The target was the molybdopterin synthase sulfur carrier subunit from Betaproteobacteria.

Target sequence: MKIRILFFASLREQLGTGAEEIELPADVATVSALRAHLKARGGAYAKAFADKSLVRIAVNQEMVSPADAVKQGDEVAFFPPVTGG

Starting minibinder: GLSRRELRRELARRLAASFQRPDPPDEAYKRRYNLVFDYARRNGYSEAAAKRIAFKFLYFVQRREDRLDEILRDRRANRRFLRLFLRHVDRRVR

Predicted complex (target, then binder):
């Protein structure tokens, strides 16, 4: 499965890139599995996607829940919360 | 209150200024989101629509990442950039 990932704001700075295309194993098929997959890269990714990190996720410009699916050709964005709460 | 044209001019001014400020990335990001959100609300868009419009602006900026330096250096390019964005938003919602 191939998807495009966007990293906004401080995530862009921390990871050194604002976007990437990634090939995922077939068993990485949910938003939560994708976040864990990126965290498993280690280094800056492990820090950025630590369990305590407040990171919002959108699929095809729509906010999603951790259990929501990720499909072939999706665009997935990771970003900090937009409101102060 | 202000006309739609006046609100657009004010938004363009404030967004341009936001690109000149040396804010941390998350502060700059939140500021730009809120500026567009407030603009949409003052133009009578629902809260849900205003959130969607503000979020789309962040994507619009992100997708032009390689042109961001040009936008920051050239105020004419900044105004053109915002005009293109607002045209797309206005067309889609109305």

Every structure and every effect on binding here came from a prediction model, so each is presumably a fair guess, but none was measured.

## Step 1: F55Y

With F55Y, in the binder's third helix, predicted binding was weaker. Phe55 had rested against the target's Ala58, Gln61, Met63 and Phe79. The added hydroxyl may have suited that largely nonpolar patch poorly, but the variant could not be placed reliably. The starting design remained the template for the next substitution.

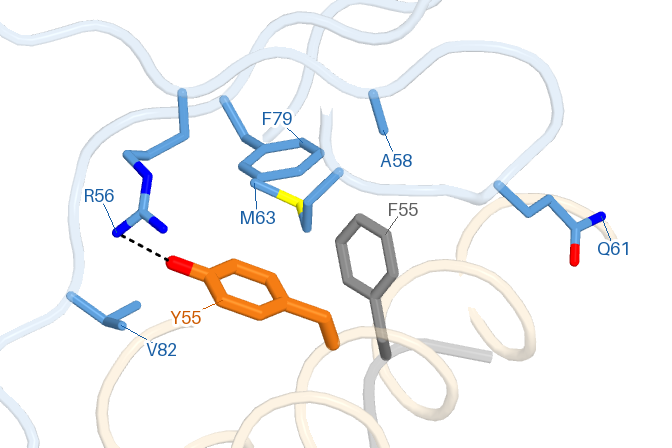
F55Y near the target's Ala58, Gln61, Met63 and Phe79, with the old side chain gray, the new one orange and target residues blue. Only one of the repeated predictions is pictured each time, with dashes for its possible hydrogen bonds; only those that persist from model to model count as bonds in the text.

## Step 2: Y29L

Y29L, in the second helix, came out ahead in the prediction. Leucine kept the tyrosine's contacts with the target's Phe8, Ala9, Pro80 and Val82, giving up only Phe79. A smaller, wholly nonpolar side chain probably fitted this hydrophobic surface more comfortably. The variant became the template.

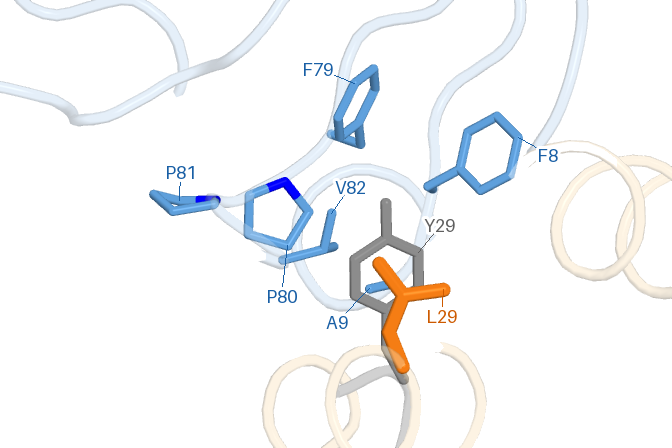
Y29L among the target's Phe8, Ala9, Phe79, Pro80 and Val82.

## Step 3: E65Q

Predicted binding was stronger with E65Q, in the loop after the third helix, and the substitution was kept. Glu65 had formed a salt bridge with the target's Arg12, whereas glutamine made no lasting contact. Nearby, the binder's Lys56 traded a hydrogen bond to the target's Gln61 for a salt bridge with its Glu62. The binder's Tyr59 gained a hydrogen bond to the target's Glu75, and the binder's Gln62 switched backbone partners. Any benefit may therefore have been indirect.

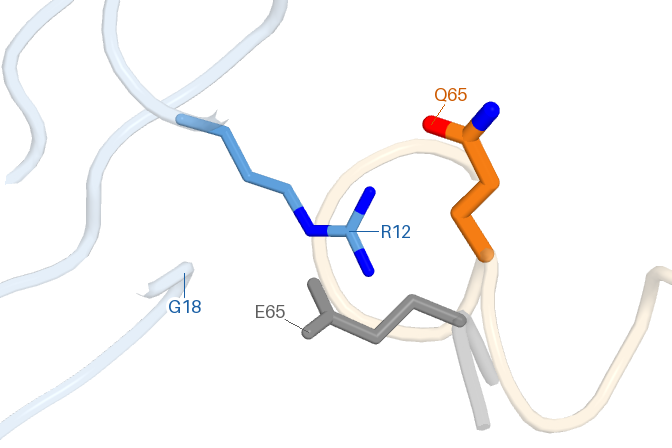
E65Q with the target's Arg12 and Gly18.

## Step 4: G1P, Q20E, P22S, Q62Y

Together, G1P, Q20E, P22S and Q62Y left predicted binding about level, and the template stood. The first three lay away from the target. In the third helix, Tyr62 still touched the target's Phe8 but lost glutamine's hydrogen bond to the backbone of its Ala9. The binder's Gln65 picked up that bond, perhaps compensating.

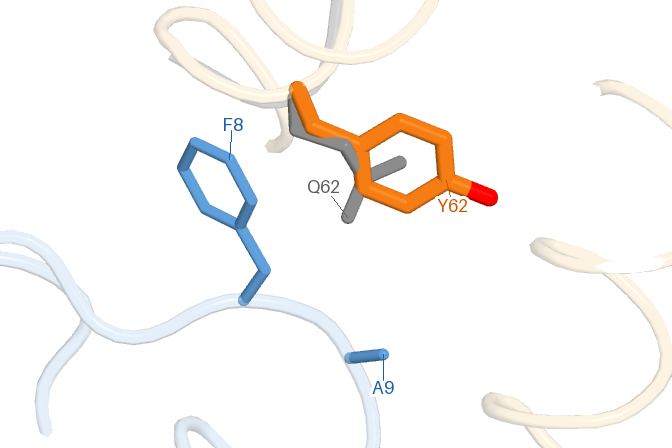
Q62Y beside the target's Phe8 and Ala9.

## Step 5: D26A, N34Y, Y59T, Q62E

The combination of D26A, N34Y, Y59T and Q62E came out far behind in the prediction, without a trustworthy bound structure. In the template, Asp26 of the second helix had hydrogen-bonded to the target's Ser10, and Tyr59 of the third had covered its Leu6, Phe8, Gln61 and Ala77. Alanine could not supply those bonds, nor threonine that breadth, though no single substitution could be blamed.

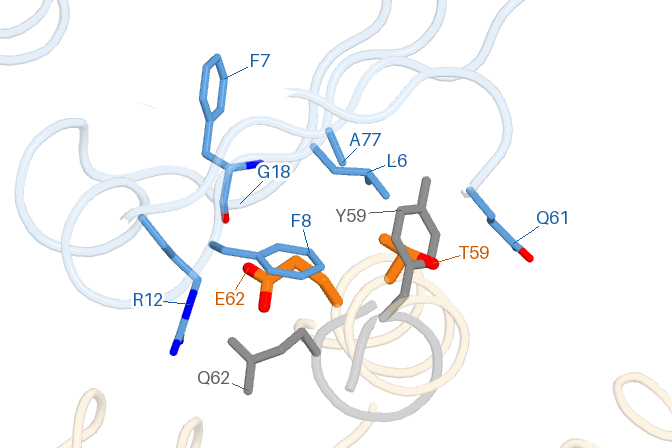
Y59T and Q62E near the target's Leu6, Phe8, Gln61 and Ala77.

## Step 6: K30R

K30R, in the second helix, made little difference to predicted binding and was not kept. Both long, positive side chains leaned on the target's Val82.

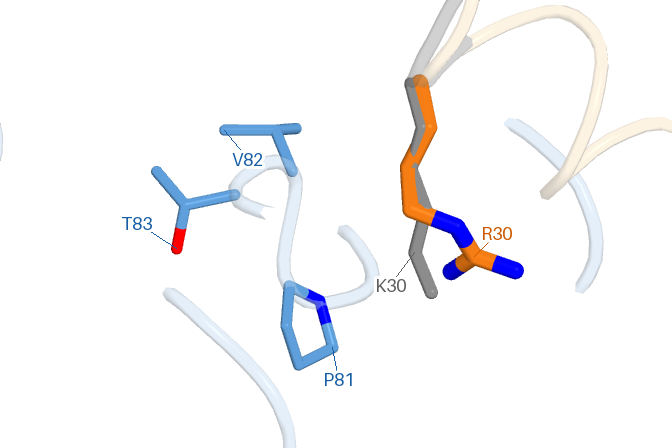
K30R beside the target's Pro81, Val82 and Thr83.

## Step 7: E10R, P24D, L29Y, F55R

Predicted binding was weaker for E10R, P24D, L29Y and F55R together. Binder positions 10 and 24 stayed clear of the target. Restoring Tyr29 exchanged contacts with the target's Ala9 and Pro80 for one with Phe8. Arg55 abandoned phenylalanine's packing and brought its positive charge near the target's Arg56. Either could have contributed.

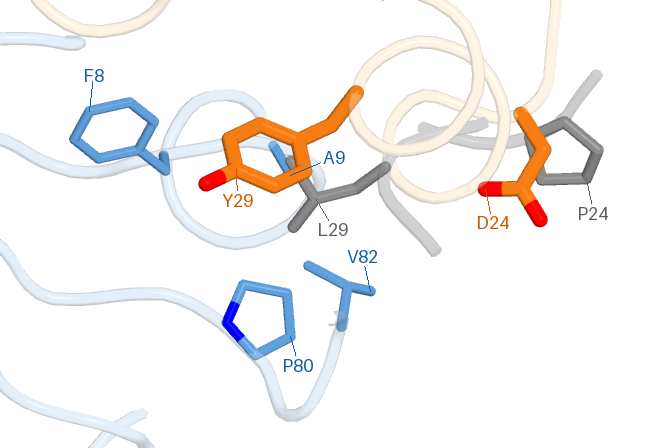
L29Y and P24D with the target's Phe8, Ala9, Pro80 and Val82.

## Step 8: Y59I

Y59I alone made predicted binding much weaker. Isoleucine still reached the target's Phe8 and Gln61, but lost Leu6, Ala77 and the hydrogen bond to Glu75. A short, branched side chain apparently could not span these strands as a flat ring had.

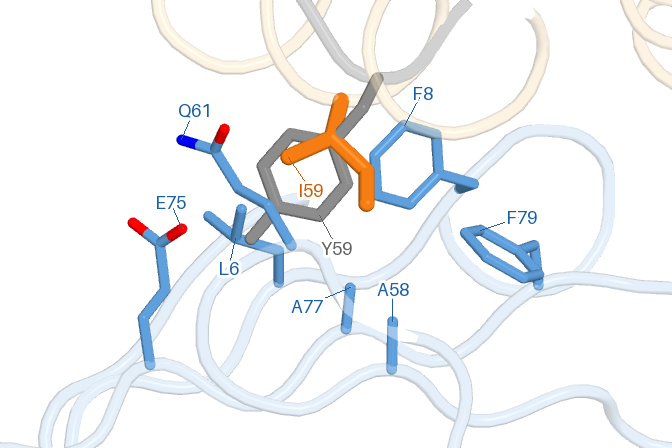
Y59I facing the target's Leu6, Phe8, Gln61, Glu75 and Ala77.

## Step 9: F55H

In the prediction, F55H came out behind. Histidine held on to the target's Phe79 but let go of Ala58, Gln61 and Met63. As with tyrosine, a more polar ring seemed a poor replacement here.

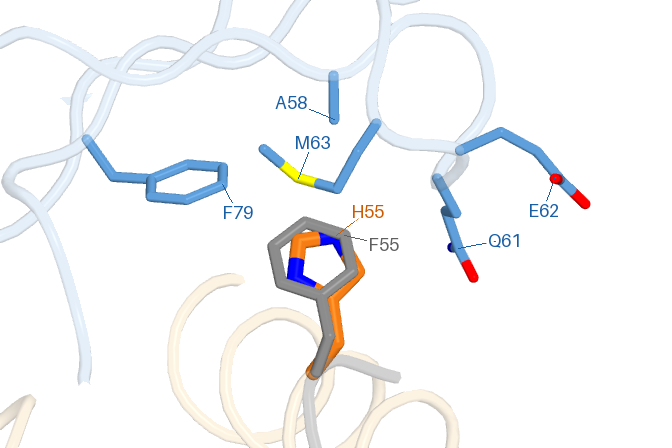
F55H near the target's Ala58, Gln61, Met63 and Phe79.

## Step 10: D26N, Y33L, N34Y, Q62N

D26N, Y33L, N34Y and Q62N jointly gave weaker predicted binding. Asn26 preserved the hydrogen bonds to the target's Ser10. Further along the second helix, Leu33 kept the target's Val82 but lost Thr83, and Tyr34 found no stable partner. Asn62 bonded to the target's Arg12 instead of its Ala9 backbone. The cost could not be traced to one substitution.

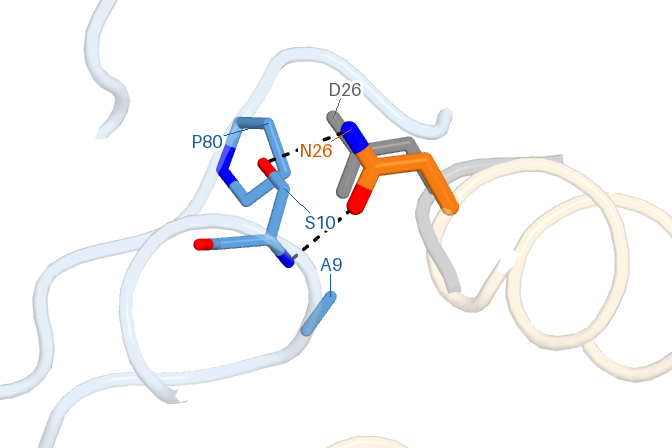
D26N beside the target's Ala9, Ser10 and Pro80.

## Step 11: R63Y

With R63Y, at the end of the third helix, predicted binding was essentially unchanged, as was the template. Arginine had touched the target's Leu6 and formed a salt bridge with its Glu75. Tyrosine instead packed against Glu75 and hydrogen-bonded to it and to the target's Gln61, suggesting that the charge was replaceable.

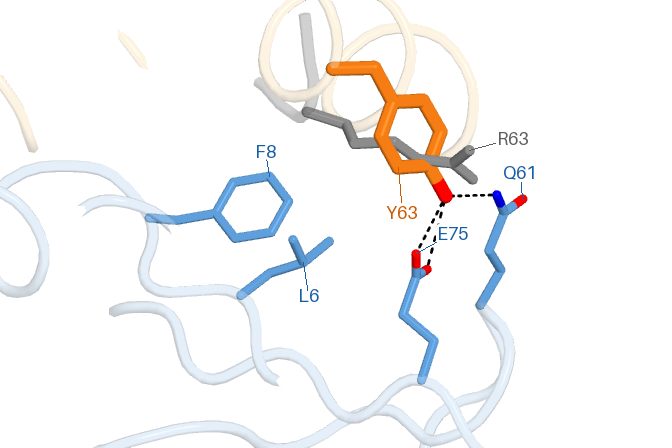
R63Y with the target's Leu6, Gln61 and Glu75.

## Step 12: R63N

R63N came out behind in the prediction. Asparagine lost arginine's hold on the target's Leu6 and Glu75 and formed nothing lasting in its place. Since tyrosine had been tolerated, reach probably mattered more than charge.

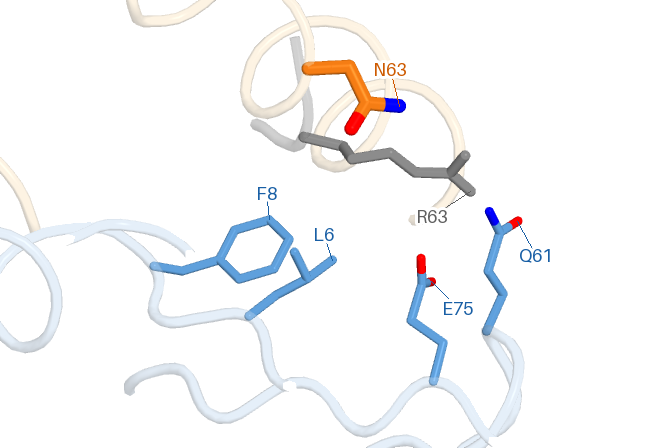
R63N with the target's Leu6, Gln61 and Glu75.

## Step 13: F55T, Y59F, Q62H, N78Y

For F55T, Y59F, Q62H and N78Y together, predicted binding was stronger, and all four entered the template. Phe59 gave up the hydrogen bond to the target's Glu75 but packed across its Leu6, Phe8, Ala58, Gln61, Glu75 and Ala77. His62 lay against the target's Leu6, Phe8 and Gly18, bonding to the Gly18 backbone. Thr55 touched only the target's Gln61, and Tyr78, in the fifth helix, stayed off the interface.

Elsewhere, the binder's Leu29 and Tyr33 reached the target's Phe79 and Met63, respectively, both former partners of Phe55. A smaller residue at 55 may have let its neighbors settle in, but the credit belonged to the set.

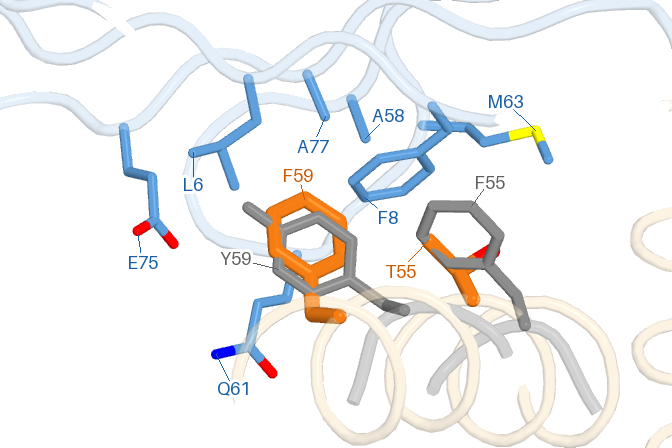
Y59F and F55T against the target's Leu6, Phe8, Ala58, Gln61 and Ala77.

## Step 14: K30R

On the new template, K30R again left predicted binding about the same and was set aside. Arginine simply took over lysine's contact with the target's Val82.

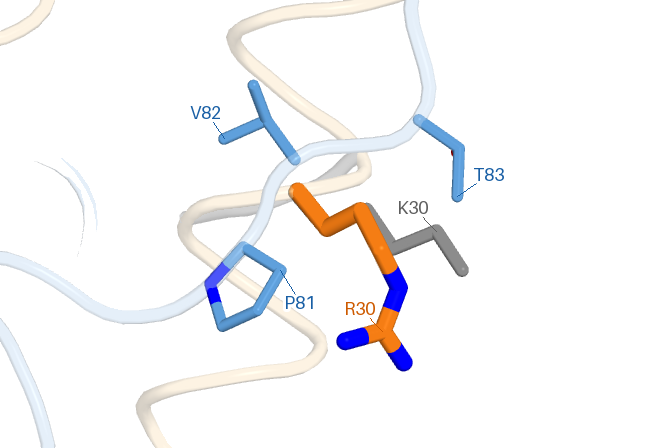
K30R next to the target's Pro81, Val82 and Thr83.

## Step 15: P25E, Y33R, N34Y, F59S

Predicted binding was far weaker with P25E, Y33R, N34Y and F59S, and no dependable placement emerged. In the template, Pro25 had rested on the target's Ala9, Ser10 and Glu13, and Tyr33 on its Met63, Val82 and Thr83, while Asn34 had bonded to that threonine's backbone. Introducing charges at these packing sites while removing the ring at 59 plausibly disturbed several footholds at once.

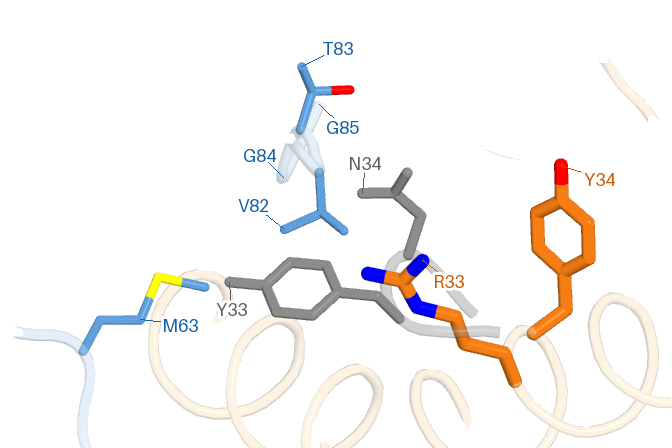
N34Y and Y33R, laid onto the earlier design's pose, near the target's Met63, Val82 and Thr83.

## Step 16: P25R, K30M, F37N, L58V

P25R, K30M, F37N and L58V came out far behind in the prediction, also with an uncertain placement. Besides altering positions 25 and 30, the set shortened Phe37, which had touched the target's Gly84, and Leu58, which had packed against its Phe8 and Phe79. Lost nonpolar contact was a possible cause.

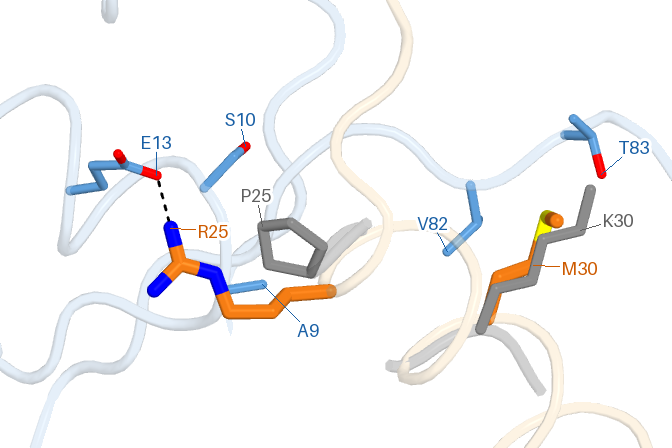
P25R and K30M near the target's Ala9, Ser10, Glu13 and Val82.

## Step 17: D26V, Y33W, F37W, R63K

With D26V, Y33W, F37W and R63K, predicted binding was much weaker. Val26 still packed against the target's Ser10 and Pro80 but could not make aspartate's hydrogen bonds. Trp33 lost the target's Met63, and Trp37 its Gly84. Lys63 gained a salt bridge with the target's Glu75, where arginine had by now only grazed its Gln61, but this evidently did not offset the losses.

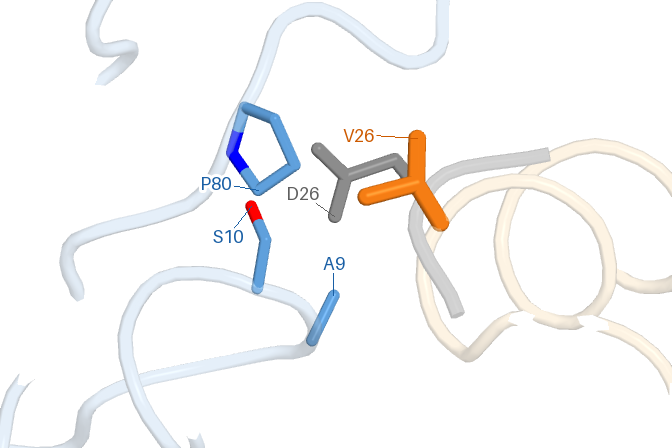
D26V beside the target's Ala9, Ser10 and Pro80.

## Step 18: F59R

On its own, F59R came out far behind in the prediction. Arginine formed a salt bridge with the target's Glu75 but gave up its Leu6, Phe8, Ala58 and Ala77. As with isoleucine, the loss of broad aromatic packing was the likely reason.

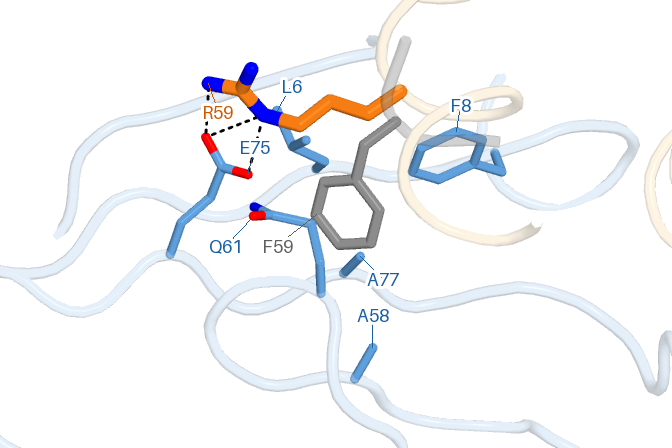
F59R facing the target's Leu6, Phe8, Ala58, Glu75 and Ala77.

## Step 19: R75P

Predicted binding hardly moved with R75P, in the binder's fifth helix, and the template was retained. Neither side chain engaged the target.

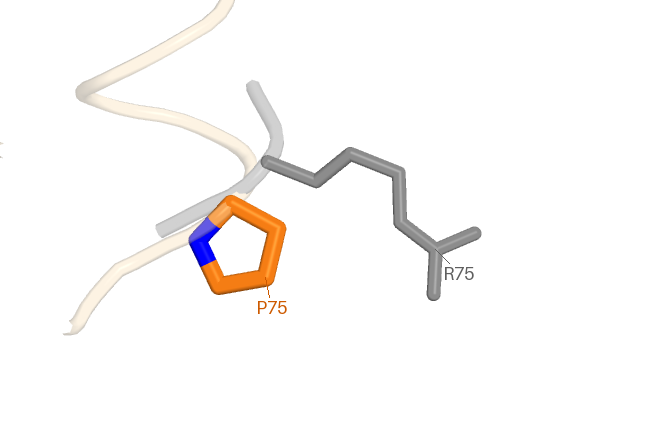
R75P, with no target residue close enough to be drawn.

## What the predictions favored

The best design came from step 13 and carried Y29L, F55T, Y59F, Q62H, E65Q and N78Y. Its predicted binding was far stronger than the starting design's, and its interface was modelled with confidence.

Final design: GLSRRELRRELARRLAASFQRPDPPDEALKRRYNLVFDYARRNGYSEAAAKRIATKFLFFVHRRQDRLDEILRDRRAYRRFLRLFLRHVDRRVR

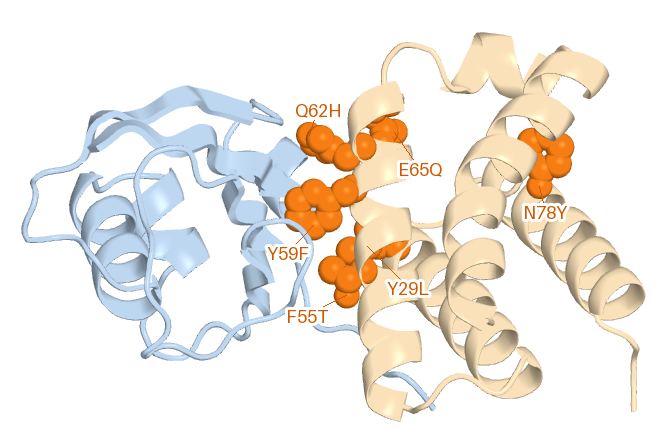
The final complex, with the target pale blue, the binder pale orange and side chains that differ from the start as orange spheres.

Above all, the predictions favored an aromatic ring at binder position 59, spread over the target's Leu6, Phe8 and Ala77, with leucines at 29 and 58 against its Phe8 and Phe79. They preferred leucine to tyrosine at 29. Thr55 and a backbone-bonding His62 were favored only as part of a set that included Phe59.

Along the second helix, the favored design kept Pro25, a hydrogen-bonding side chain at 26 for the target's Ser10, and Tyr33, Asn34 and Phe37 along the target's tail, although these were varied only in groups. Position 30 accepted lysine or arginine, and 63, on an earlier template, suited a long side chain.

The predictions argued against short or charged residues at 59, polar rings at 55, and trading broad nonpolar packing for a salt bridge.